An antibody Fv against a Thermoproteaceae nucleotidyl transferase domain protein

The target is a polymerase nucleotidyl transferase domain-containing protein from Thermoproteaceae. The site spans helices near both ends of its sequence, with neighbouring strands and loops.

Target sequence: MDKWIEIAKAREGEIRARVKQYITERCPSADVVLFGSRARGDYHALSDWDLAIITPAGKYAVVHEEFGQAVYLPLSALNDILTSSMLILDIAHDGVLLCGKGDYWHILLKKVKEYVSEKGLIRTREGWYPAAAEQAL

Starting Fv: VH: EVKLEESGGGLVQPGGSMKLSCVASRFSFKYRAYNWVRQSPEKGLEWVAQINPESEDYATHYAESVKGRFTISRDDSKSSVYLQMNNLRAEDTGIYYCTGSSFDNWGQGTLVTVSA VL: DIVMTQAAPSVPVTPGESVSISCRSSKSLLRFELFDELYWFLQRPGQSPQLLIYRADNRASGVPDRFSGSGSGTAFTLRISRVEAEDVGVYYCMQNLQVPRTFGAGTKLELK

Binder residues are marked HC (heavy chain) or LC (light chain), and unmarked residues belong to the target. Numbering runs sequentially along each chain. All structures here are computed predictions, and the outcomes come from assessing their interfaces, not from measurement.

The first variant is HC Y31K + LC E33Y + LC L34W. HC Tyr31 lies against Asp103, His106 and Ile107. LC Glu33, near Glu12, forms salt bridges with Arg16 and Arg38 and a hydrogen bond with Tyr43. LC Leu34 touches Val19 and Trp49 and makes a backbone hydrogen bond to Lys20. The variant ranks far worse than the start, which remains the working design. No reliable pose emerges, though lost charge pairing and added bulk are plausible causes.

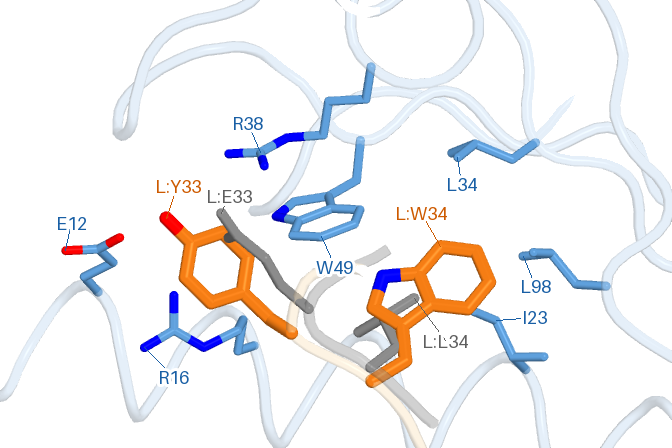
LC L34W + LC E33Y overlaid on the earlier pose near Arg16, Arg38 and Trp49, with old side chains gray, new ones orange and target residues blue. Here and below, any dashes link polar atoms that lie close in one sampled model; the text goes by what most predictions agree on, which may be fewer bonds.

HC E56G + LC E33W + LC L34W changes the same LC pair, along with HC Glu56, which rests on His106. This too ranks far worse, and its placement is uncertain. Two tryptophans may fit poorly where a glutamate and a leucine sit.

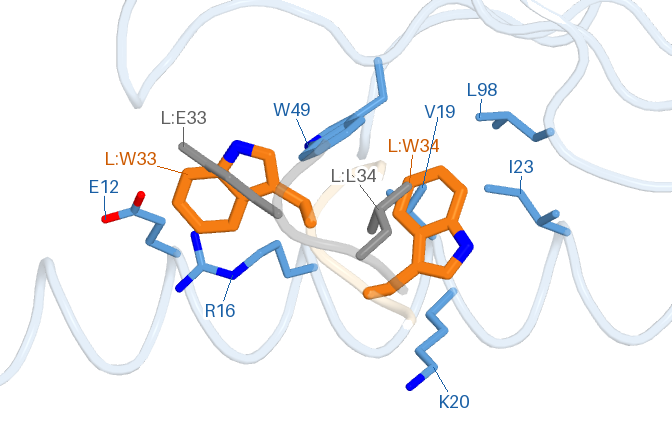
LC L34W + LC E33W overlaid on the earlier pose near Arg16, Val19 and Trp49.

In HC S55Y + LC L34F + LC R55K, LC Leu34 changes alongside two polar residues. HC Ser55 hydrogen-bonds to His106 and touches Leu109, while LC Arg55 bonds to the Leu98 backbone. The result ranks far worse, with no dependable pose. All three variants put an aromatic ring at LC 34, which suggests limited room there without proving it.

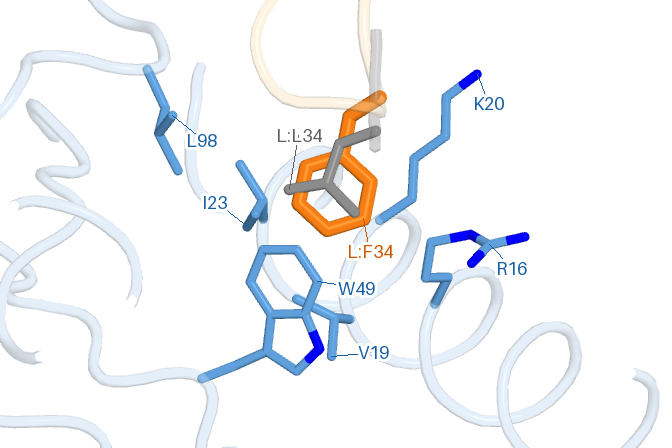
LC L34F beside Val19, Lys20 and Trp49.

Next comes HC E56L + LC R31K + LC F32A. HC Glu56 touches His106, LC Arg31 has no lasting contact, and LC Phe32 sits against the target's Leu34, Val96 and Leu98. The variant ranks better and becomes the working design. HC Leu56 still meets His106, LC Lys31 hydrogen-bonds to the Leu97 backbone, and LC Ala32 only grazes the surface. Elsewhere, HC Asp104 pairs with Lys101, LC Glu33 settles against Tyr43 and LC Phe35 reaches Leu98. Removing the ring may let the loop seat differently, but no swap can be credited alone.

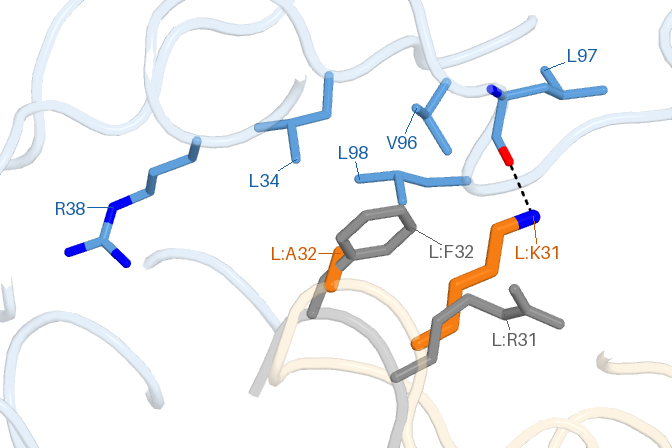
LC F32A + LC R31K beside Val96, Leu97 and Leu98.

HC D57W + LC F35E + LC R55Y alters both chains. HC Asp57 pairs with Lys113, LC Phe35 covers Lys20, Ile23 and Leu98, and LC Arg55 meets Cys99 and the Leu98 backbone. It ranks far worse and cannot be placed with confidence. Losing a salt bridge and setting a carboxylate against nonpolar side chains could both contribute.

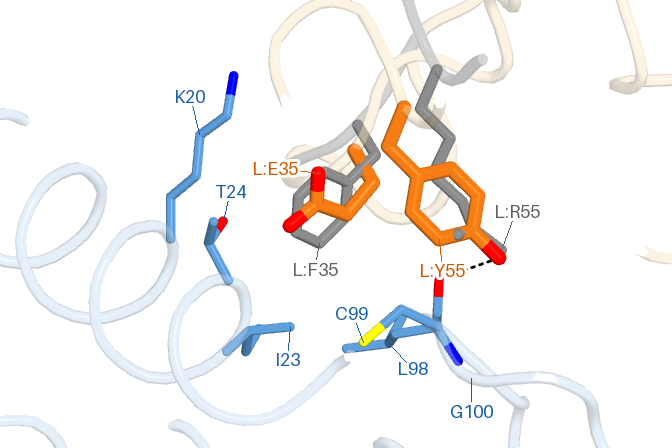
LC F35E + LC R55Y near Lys20, Ile23, Leu98 and Cys99.

HC Y31F + HC D57N + HC D104N replaces a tyrosine touching Asp103 and Ile107, and the aspartates paired with Lys113 and Lys101. The combination ranks worse. HC Phe31 contacts His106 and Ile107, HC Asn57 keeps only a hydrogen bond to Lys113, and HC Asn104 disengages. HC Ser28 gains a bond to Asp103, but LC Glu33 loses its bridge to Arg38. Neutral amides probably suit these lysines less than acids do.

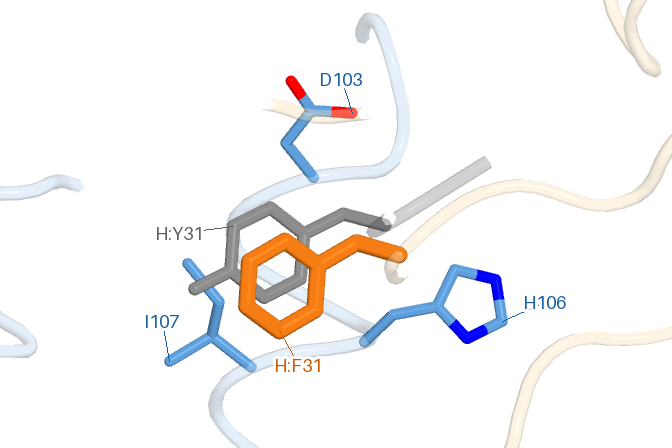
HC Y31F beside Asp103, His106 and Ile107.

HC S101P + HC S102H swaps two CDR-H3 serines that have no consistent target partner. It ranks better, and both swaps join the working design. HC His102 lies against Lys101 and hydrogen-bonds to its backbone, while HC Pro101 stays off the target and may shape the loop. These changes apparently outweigh the loss of the HC Asp104 salt bridge and of the contact between LC Phe35 and Leu98.

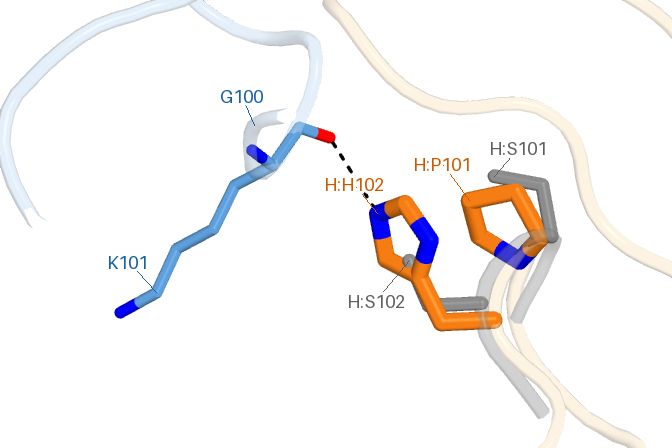
HC S102H + HC S101P near Gly100 and Lys101.

In HC R26K + HC S55A, the arginine has no stable contact, whereas the serine bonds to His106 and touches Leu109 and Lys110. The pair ranks far worse. HC Ala55 merely touches His106, HC Leu56 leaves it, and HC Arg32 nears the like-charged Lys101. Backbone bonds to Lys113 and Lys20 vanish, though one to His106 appears. The serine hydroxyl may help position CDR-H2.

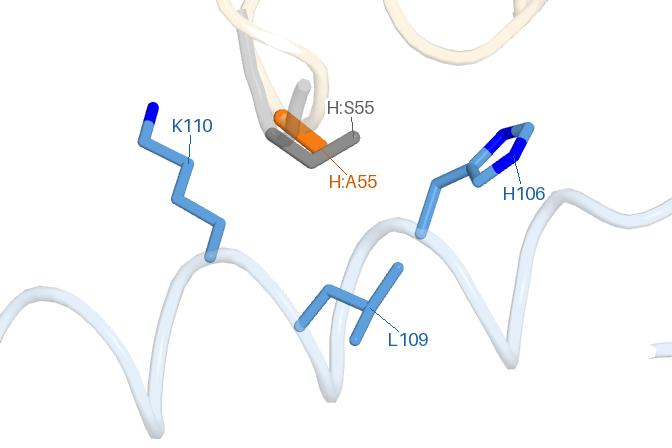
HC S55A beside His106, Leu109 and Lys110.

HC K30R + HC S55I changes that serine again, together with a lysine lying close to Lys110. It also ranks far worse, and yields no trustworthy pose. Arginine keeps the like charge, and isoleucine adds bulk without a hydroxyl, so either could be responsible.

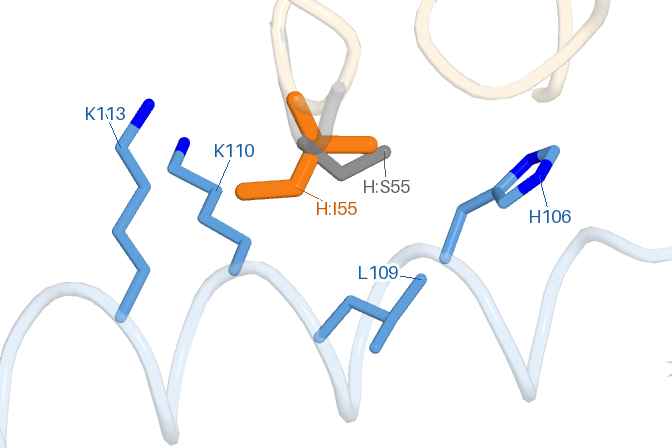
HC S55I near His106, Leu109, Lys110 and Lys113.

HC R32L + LC F35S replaces the arginine paired with Asp103 and the ring resting on Lys20 and Ile23. Against the working design it ranks far worse. The pose is unresolved, perhaps because each chain gives up an anchor.

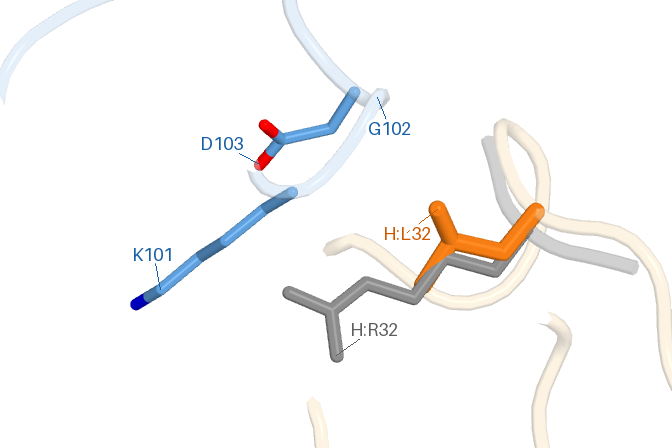
HC R32L near Lys101, Gly102 and Asp103.

HC S55T + LC F35L revisits the serine at His106 and the same ring. This variant ranks worse. HC Thr55 keeps the hydrogen bond but not the Leu109 contact, and LC Leu35 trades Ile23 for Leu98. LC Asp57 gains a salt bridge to Lys20, while HC Pro53 leaves His106, HC Glu54 loses its backbone bond to Lys113, and LC Glu33 parts from Arg38. Even modest changes of shape seem to disturb neighbouring residues.

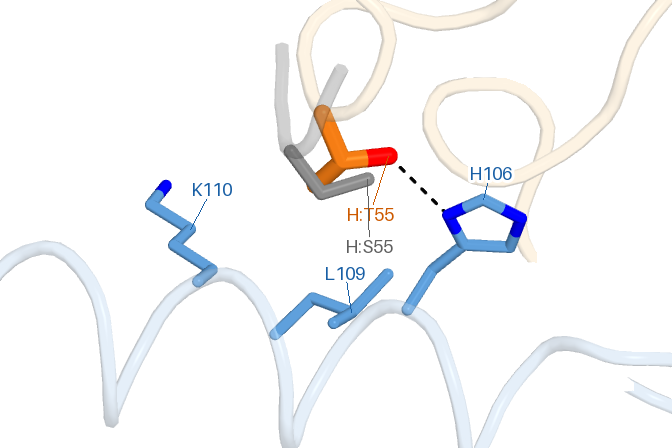
HC S55T beside His106, Leu109 and Lys110.

In HC S28Y + HC K30E + LC D36N, the serine only brushes Asp103, the lysine sits near Lys110, and the aspartate has no regular contact. The variant ranks better and is carried forward. HC Tyr28 lies against Asp103 and Ile107, HC Glu30 forms a salt bridge with Lys110, and LC Phe35 regains Leu98. LC Asn36 remains unengaged. Turning repulsion into attraction while covering more of the helix is the likely benefit, though the swaps are not tested separately.

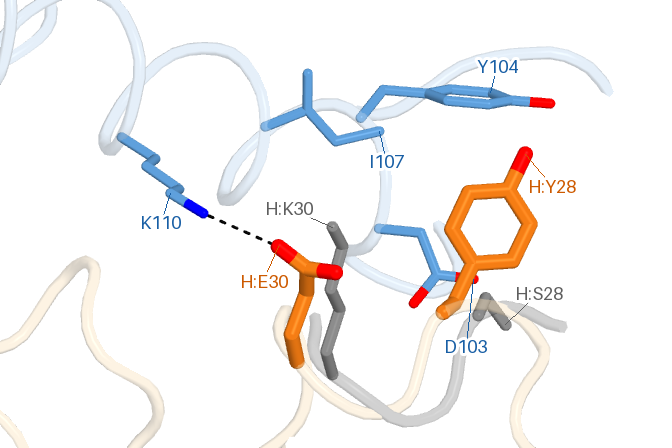
HC S28Y + HC K30E beside Asp103, Ile107 and Lys110.

HC L56Y + HC D57T + LC F35R replaces the leucine on His106, the aspartate paired with Lys113, and the ring on Lys20, Ile23 and Leu98. It ranks far worse, with no clear placement. An acid is lost and a positive charge is introduced near Lys20, both plausibly unfavorable.

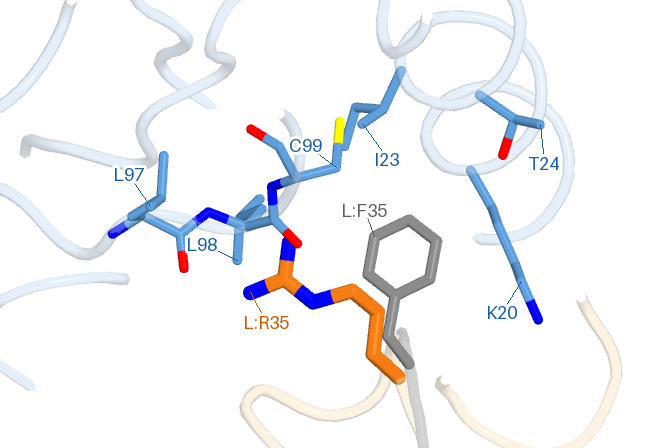
LC F35R overlaid on the earlier pose near Lys20, Ile23 and Leu98.

HC S55Y + LC R55F changes the serine bonded to His106 and an arginine that now touches Cys99. The outcome is a far worse rank. HC Tyr55 retains the serine's contacts and adds a backbone bond to Lys113, LC Phe55 meets Leu98 and Cys99, and salt bridges to Lys101 and Lys20 form elsewhere. However, HC Pro53 leaves His106, and HC Glu54 loses Lys110 and Lys113. The tyrosine may displace its neighbours, but the contacts do not fully explain so large a drop.

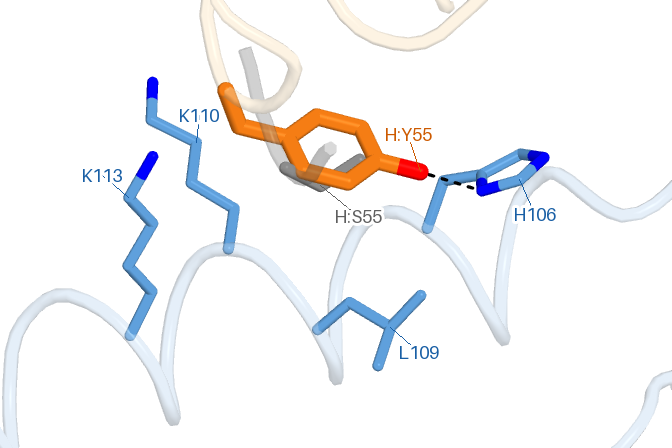
HC S55Y beside His106, Leu109, Lys110 and Lys113.

HC Y31R + HC R32N + HC D57N replaces the ring on His106, Ile107 and Lys110, and the partners of Asp103 and Lys113. It ranks far worse, and no convincing pose is found. Giving up aromatic packing and charge pairs together is the probable cause.

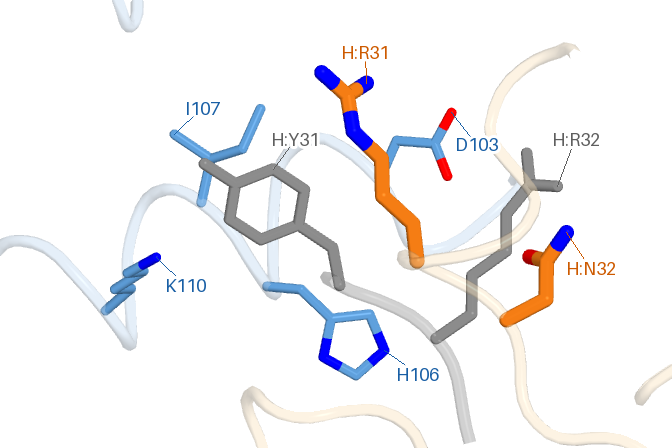
HC Y31R + HC R32N near Asp103, His106, Ile107 and Lys110.

The best design overall carries HC S28Y + HC K30E + HC E56L + HC S101P + HC S102H and LC R31K + LC F32A + LC D36N. It ranks far better than the start, and its interface is predicted with confidence.

Final Fv: VH: EVKLEESGGGLVQPGGSMKLSCVASRFYFEYRAYNWVRQSPEKGLEWVAQINPESLDYATHYAESVKGRFTISRDDSKSSVYLQMNNLRAEDTGIYYCTGPHFDNWGQGTLVTVSA VL: DIVMTQAAPSVPVTPGESVSISCRSSKSLLKAELFNELYWFLQRPGQSPQLLIYRADNRASGVPDRFSGSGSGTAFTLRISRVEAEDVGVYYCMQNLQVPRTFGAGTKLELK

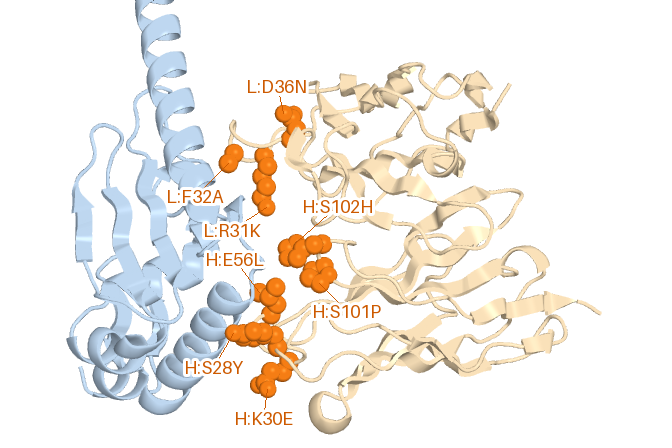
The final complex, with the target pale blue, the binder pale orange and side chains that differ from the start as orange spheres.

Along the helix from Asp103 to Lys113, the predictions favor complementary charges: acids at HC 30 and HC 54 for Lys110, an acid at HC 57 for Lys113, and arginine at HC 32 for Asp103. They also favor tyrosines at HC 28 and HC 31 over Ile107, and a small hydroxyl-bearing serine at HC 55, flanked at His106 by HC Pro53 and HC Leu56. HC His102 and LC Lys31 supply hydrogen bonds to exposed target backbone.

In CDR-L1, the favored pattern is alanine at LC 32, glutamate at LC 33 for Arg38 and Tyr43, leucine at LC 34 against Trp49, and phenylalanine at LC 35 over Ile23 and Leu98. The predictions disfavor aromatic rings at LC 33 and LC 34, polar or charged residues at LC 35, positive charge at HC 31, and the replacements tried for HC Arg32, HC Ser55, HC Asp57 and LC Arg55. Because every variant combines swaps, each single-position preference remains an inference.